Q: The target is a thioredoxin-like protein from leotiomyceta, and the binder is a 78-residue minibinder.

Target: MVVLHASNLADFERLKSSNTFLVADFYADWCGPCHAIKPMYEQLANTHGRPGRLVFVKVNVDSATDVARRYGVTAMPTIMFFENGQPYNGGRSVIRGADVRALQTTIVQLGQAASRQAAEEVERAEAARKKREEAEKKVEQDDDGTVSGGYTLGGGGGKRSDWKMSLR

Starting design: MSLKEFAFDSPEASTFVYTMIYRMRKSGVTEKQFRRELRKFLKKYKKKGGKLKKISDKEAKKLYKEAKKYAEKYVPGV

Predicted complex (target, then binder):
Amino acid sequence: MVVLHASNLADFERLKSSNTFLVADFYADWCGPCHAIKPMYEQLANTHGRPGRLVFVKVNVDSATDVARRYGVTAMPTIMFFENGQPYNGGRSVIRGADVRALQTTIVQLGQAASRQAAEEVERAEAARKKREEAEKKVEQDDDGTVSGGYTLGGGGGKRSDWKMSLR
Amino acid sequence: MSLKEFAFDSPEASTFVYTMIYRMRKSGVTEKQFRRELRKFLKKYKKKGGKLKKISDKEAKKLYKEAKKYAEKYVPGV
């Protein structure tokens, strides 16, 4: 997945609200350590990014000053992690400085959480489909029995419930 | 010691330099504030086994002036 750029606060907030997990790299063009982590950041985005679930964003602190101010950036670089629009609670929510190991460790955790979320959504969709199919099957059985049960081939006894014998 | 030489000493020194430049661009940093932050950095860095020699008042002033010049060089719009 390609790293996205947030140009202003509205753009950043839209990305944060439309993805379960968001990683934000606050950088400047003149910042040496910011450039040093760029290759690893891009690699992690390609490996773990999942649209709608885990997005990787870069914020230029000189052009998107409203975002840097809103989130209290005081060190360069700063990487922030969000879950459901709040600071990530499953590990580190902020990394200050070019700590590549911490960056990798935290993003792997988010990638695993995003994969778990995806699996849970598939399972929920399967359960809903089964419930719909069961409800449709129940309606067909009730309708058949309600129309006087008798004309569909069954009698009592080997009775009405055993229409396989029948006839009818 | 030049600002560049100071920053190349370690990733921590580099982070300190660029953090100070960021703060200079954002809100400004006085020489007194810079020296306070530098002193705090050197104390912490030395505890971690850092090899930077003691920075004299003259060297600290030189680092401050260089950082401020760097921060002013990259004014928005250039």

How does the binder sit?

A: Every structure and outcome here is computed, and none is measured. The binder's second helix does most of the work. Its Tyr18 lies across the target from Trp30 to Pro33, while its Tyr22 rests against target Trp30, Val61, Val73, Thr74 and Met76. Binder Thr19, Tyr22, Arg23 and Lys26 hydrogen-bond to the backbone of a target loop. Binder Ile21, Arg25, Tyr70 and Tyr74 also gather around target Trp30.

Q: With that as the parent sequence, is p.Ser14Val+p.Arg23Leu+p.Arg25Lys worth making?

A: Probably not; binding is predicted to fall sharply. In the parent, binder Ser14 grazes target Pro33, Arg23 hydrogen-bonds to target Thr74's backbone, and Arg25 lies against target Trp30 while forming a salt bridge with target Asp62. The variant cannot be placed reliably. Leucine's side chain cannot hydrogen-bond, which may matter, but no substitution can be singled out.

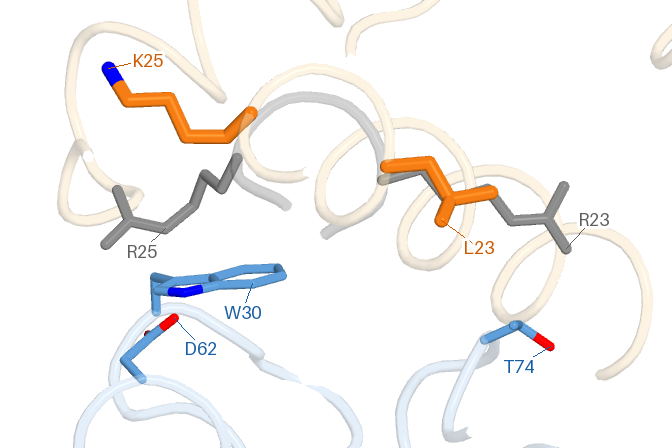
Binder p.Arg25Lys and p.Arg23Leu, with old side chains gray, new ones orange, and target Trp30, Asp62 and Thr74 blue. Dashes in these pictures mark polar contacts in a single prediction; the text goes by what most predictions agree on, which may be fewer bonds.

Q: Is complex formation favored or disfavored by p.Thr15Asn+p.Lys26Tyr+p.Tyr74Met?

A: Strongly disfavored, by prediction. Binder Thr15 originally touches target Gly97, Lys26 bonds to target Val73's backbone, and Tyr74 leans on target Trp30. With all three changed, no dependable arrangement emerges, and any of them could be responsible.

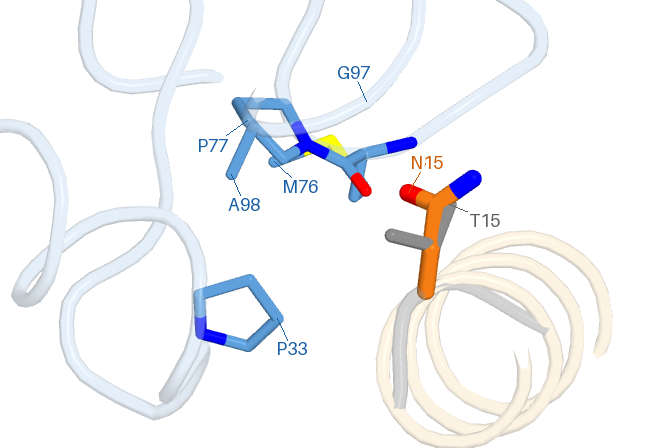
Binder p.Thr15Asn overlaid on the parent's pose, near target Gly97 and Ala98.

Q: Would p.Ser14Gly+p.Tyr18His+p.Ile21Thr be a gain or a loss?

A: A large predicted loss, leaving the binder's position uncertain. Binder Tyr18 and Ile21 both cover target Trp30 in the parent. Smaller, more polar replacements plausibly cover it less well, and glycine may loosen the helix, though these effects cannot be separated.

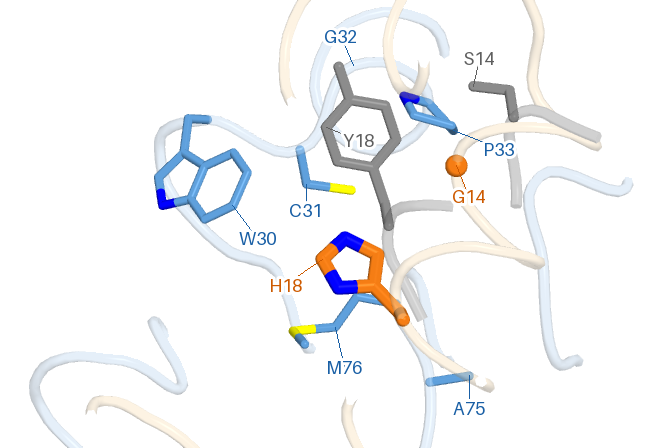
Binder p.Tyr18His and p.Ser14Gly beside target Trp30, Cys31, Gly32 and Pro33.

Q: How about p.Thr15Ser alone? Worth it?

A: Probably not; a steep drop in binding is predicted. Binder Thr15 sits against target Gly97, and serine keeps its hydroxyl while giving up only a methyl group. Even so, the variant has no trustworthy placement. That contact hardly explains so large an effect.

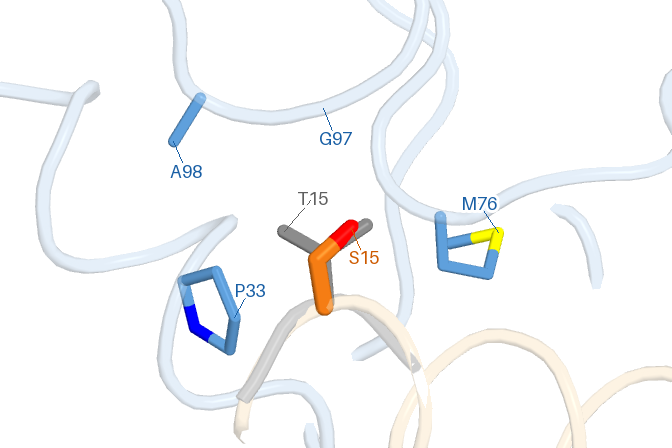
Binder p.Thr15Ser on the parent's pose, with target Pro33, Met76, Gly97 and Ala98.

Q: Does p.Ser14Ile+p.Thr19Tyr+p.Ile21Val favor or disfavor the complex?

A: It is predicted to disfavor it heavily, with no clear docking arrangement. Binder Thr19 nestles against target Ala75 and hydrogen-bonds to target Met76's backbone. Tyrosine carries its hydroxyl much farther out and may not fit, although the accompanying substitutions could also contribute.

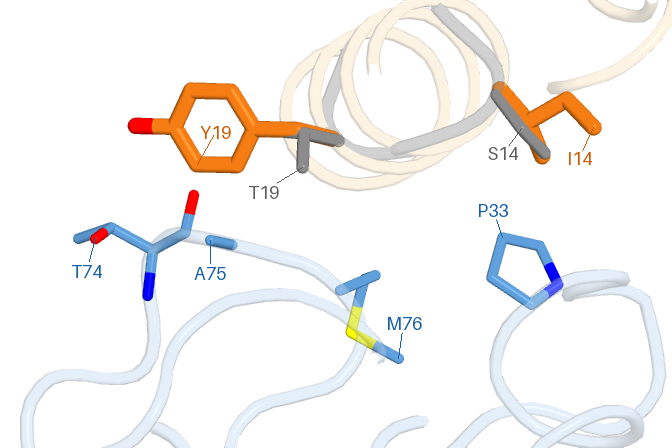
Binder p.Thr19Tyr and p.Ser14Ile on the parent's pose, near target Pro33, Ala75 and Met76.

Q: Is p.Gln33Glu a gain or a loss?

A: Neither; predicted binding is about the same. This position in the binder's third helix makes no lasting target contact as either glutamine or glutamate. The substitution is not kept.

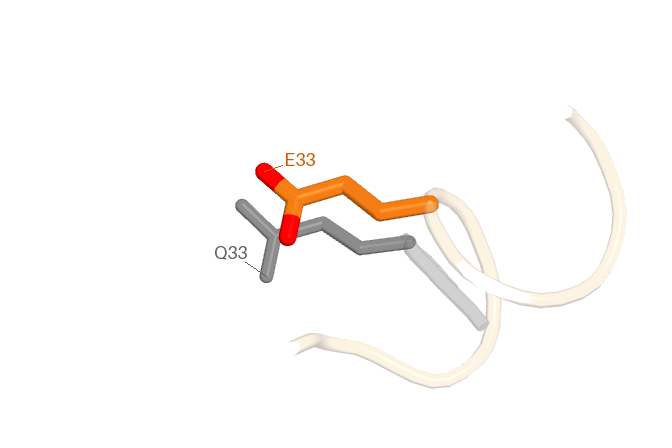
Binder p.Gln33Glu, with no target residue near enough to draw.

Q: Is p.Gly77Phe worthwhile?

A: Probably not; modelled binding is far weaker. Binder Gly77 sits in a loop without steady target contact, yet the variant cannot be docked with confidence. Contacts don't explain this; perhaps the loop needs glycine's flexibility or small size.

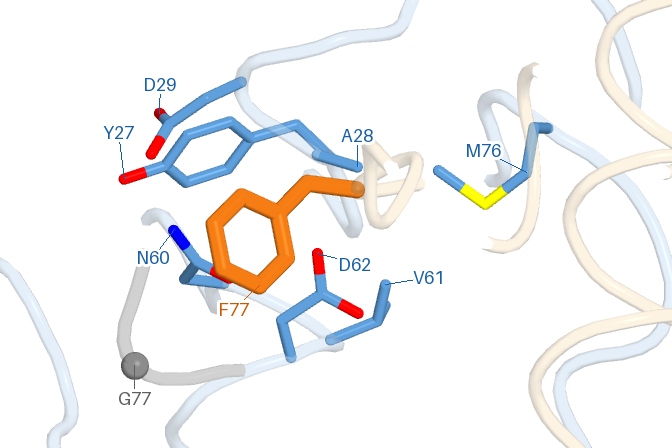
Binder p.Gly77Phe on the parent's pose, near target Asp29, Asn60, Val61 and Asp62.

Q: Is association favored or disfavored by p.Ser14His+p.Arg25Lys+p.Tyr74Asn?

A: Greatly disfavored in the prediction, which settles on no reliable complex. Binder Arg25 and Tyr74 both contact target Trp30 in the parent. Lysine keeps the charge but lacks arginine's flat end group, and histidine might crowd target Pro33. The cause remains unresolved.

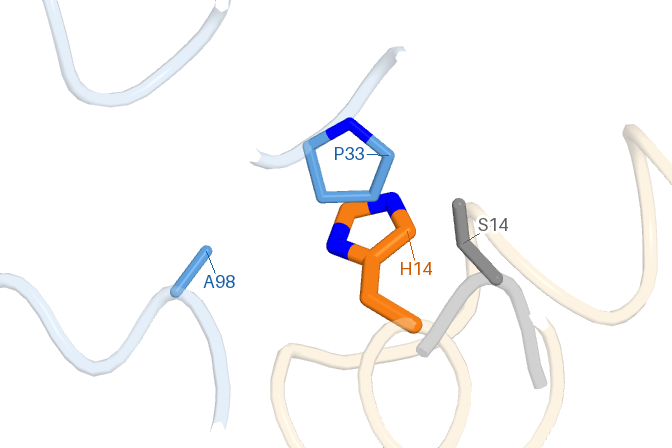
Binder p.Ser14His with target Pro33 and Ala98.

Q: Would p.Thr15Ser+p.Tyr70Phe+p.Tyr74Asn bring a gain or a loss?

A: A predicted gain, and this variant becomes the parent sequence. Binder Ser15 hydrogen-bonds to target Ala98's backbone, replacing threonine's contact with target Gly97, and binder Ser14 settles against target Pro33. Binder Phe70 still touches target Trp30 but loses tyrosine's bond to its backbone, while binder Asn74 only brushes that tryptophan.

The same serine fares badly alone, and the asparagine appears in another poor variant, so the benefit seems to depend on the combination.

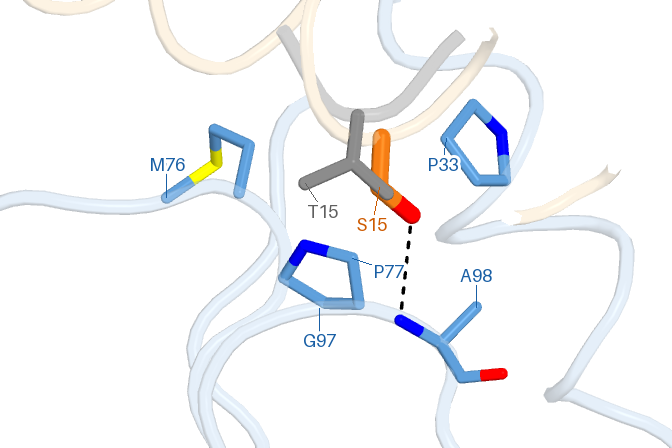
Binder p.Thr15Ser among target Pro33, Met76, Pro77, Gly97 and Ala98.

Q: On this new parent, is p.Ile21Leu worth it?

A: Probably not; binding is predicted to fall. Leucine still meets target Trp30, and binder Val75 and Pro76 now reach it too, but binder Arg25 no longer rests on it. The different branching may disturb the fit around the ring, and the added contacts apparently don't compensate.

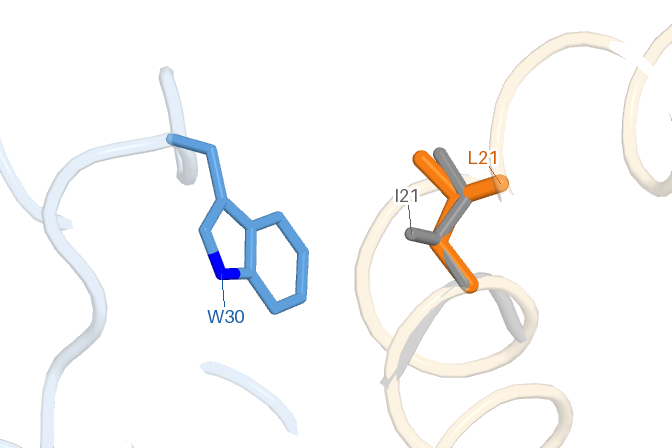
Binder p.Ile21Leu beside target Trp30.

Q: Is the complex favored or disfavored by p.Tyr18Leu+p.Ile21Leu+p.Tyr22Phe?

A: Strongly disfavored, as modelled, with no secure placement. The binder loses the ring spanning target Trp30 to Pro33, along with the Tyr22 hydroxyl that presumably supplies its bond to target Val73's backbone. Either could add to the cost already seen for p.Ile21Leu.

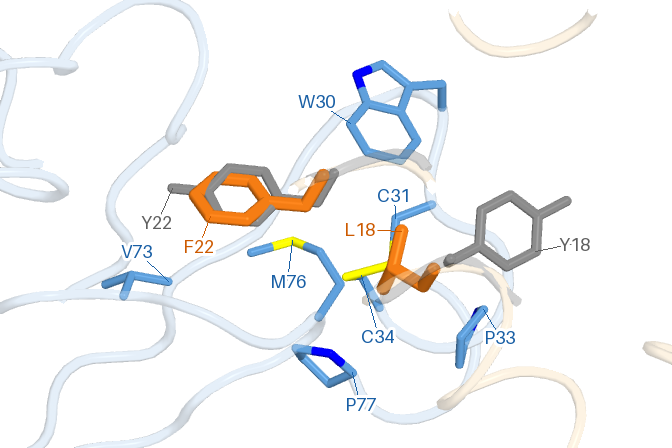
Binder p.Tyr18Leu and p.Tyr22Phe on the parent's pose, with target Trp30, Pro33, Val73 and Met76.

Q: And p.Thr19Val, gain or loss?

A: A large loss is predicted, and the binding geometry becomes uncertain. Valine is nearly threonine's shape but has a methyl in place of the hydroxyl. That suggests filling the space beside target Ala75 is not enough without the hydrogen bond to target Met76's backbone.

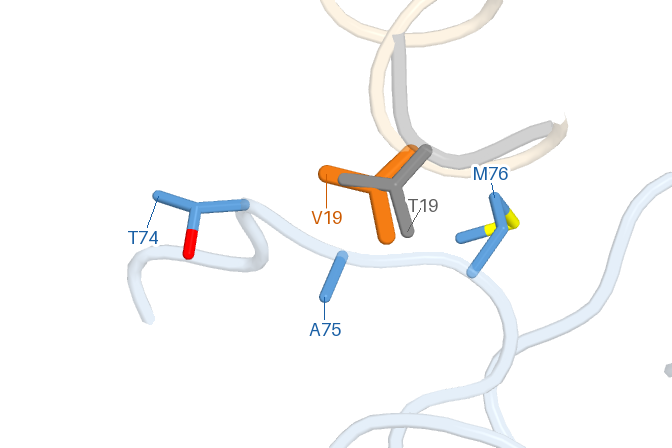
Binder p.Thr19Val on the parent's pose, beside target Thr74, Ala75 and Met76.

Q: Would p.Tyr18Ile+p.Thr19Leu+p.Arg23Tyr pay off?

A: Probably not; binding is expected to weaken greatly, and no convincing complex appears. The variant removes the binder's ring over target Pro33 and replaces the residues bonding to the backbone of target Met76 and Thr74. Losing binder Thr19's hydroxyl may be enough, but it isn't isolated here.

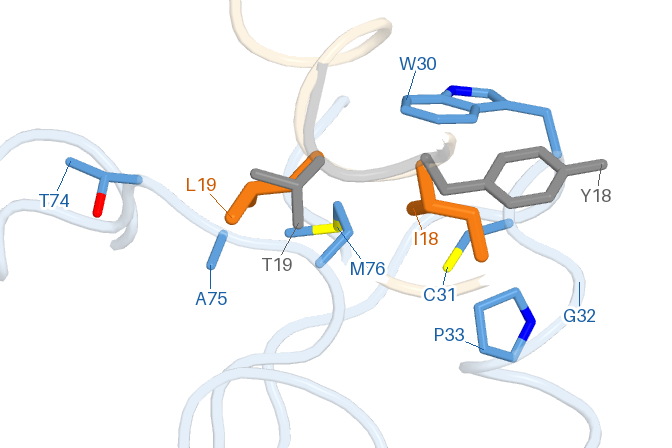
Binder p.Tyr18Ile and p.Thr19Leu on the parent's pose, near target Trp30, Pro33, Ala75 and Met76.

Q: Does p.Phe8Asp favor or disfavor complex formation?

A: It is predicted to favor it, and this variant becomes the parent sequence. Neither residue at this position in the binder's first helix holds a steady target contact, so contacts don't explain the gain. An effect on the binder's fold or overall charge is possible.

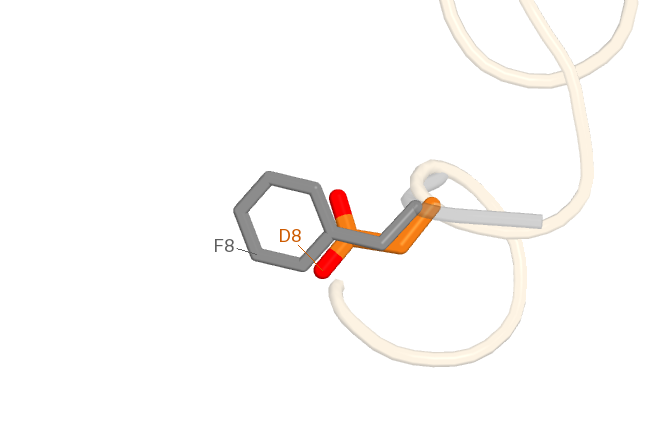
Binder p.Phe8Asp, with no target residue within drawing range.

Q: From there, would p.Thr19Phe be a gain or a loss?

A: A large computed loss, with no reliable fit to the target. Phenylalanine cannot reproduce threonine's side-chain bond to target Met76's backbone, and its bulk may also crowd target Ala75.

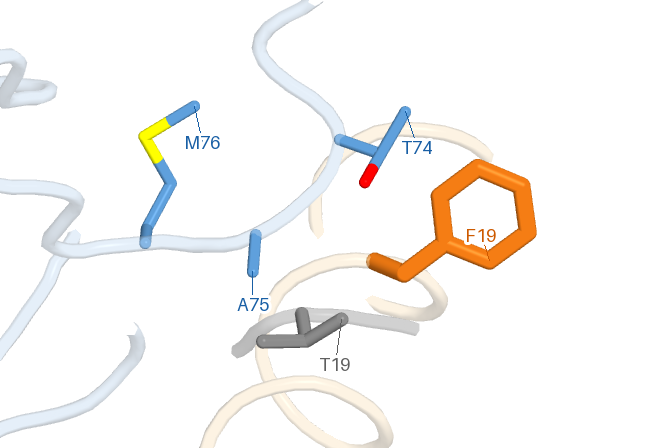
Binder p.Thr19Phe with target Thr74, Ala75 and Met76.

Q: Is p.Lys26Gln+p.Lys53Phe+p.Val75Ile worth making?

A: Not for binding; little change is expected. Binder Lys26's bond to target Val73 disappears, as does binder Val75's faint touch on target Trp30. Binder position 53 has no steady contact either way. Those lost interactions therefore seem dispensable in this combination, and the parent sequence stays.

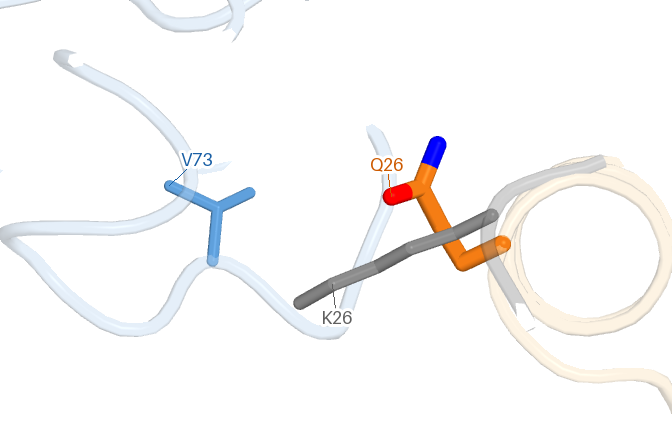
Binder p.Lys26Gln beside target Val73.

Q: Which design comes out best overall?

A: The one carrying p.Phe8Asp+p.Thr15Ser+p.Tyr70Phe+p.Tyr74Asn. Its predicted binding is far better than the starting design's, and its interface is modelled with confidence.

Final design: MSLKEFADDSPEASSFVYTMIYRMRKSGVTEKQFRRELRKFLKKYKKKGGKLKKISDKEAKKLYKEAKKFAEKNVPGV

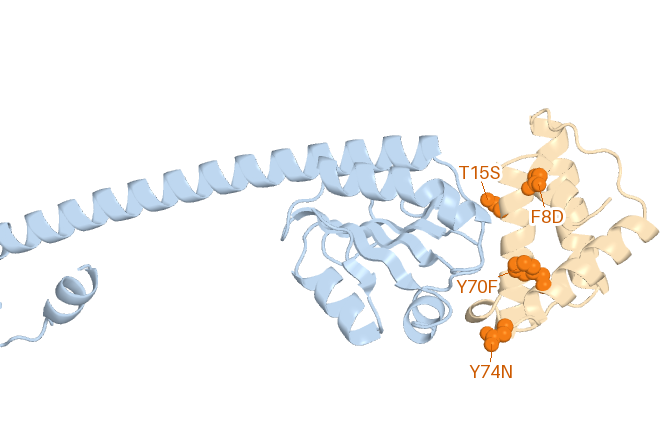
The whole final complex, with the target pale blue, the binder pale orange, and side chains that differ from the start as orange spheres.

Q: What does this target want from a binder?

A: The predictions favor a helix that surrounds target Trp30 and hydrogen-bonds to the loop backbone from target Val73 to Met76. On the binder, the clearest preferences are for a small hydroxyl-bearing side chain at Thr19 and for isoleucine over leucine at position 21. Aromatic Tyr18 and Tyr22, hydrogen-bonding Arg23, and positively charged Arg25 opposite target Asp62 also look worth keeping, though they change only alongside other residues.

Binder Ser15, reaching target Ala98's backbone, is favored together with Phe70 and Asn74 but not alone. Away from the contacts, the predictions prefer aspartate to phenylalanine at binder position 8. They argue against nonpolar or bulky replacements for binder Thr19, variants that shrink Tyr18, and phenylalanine in place of Gly77.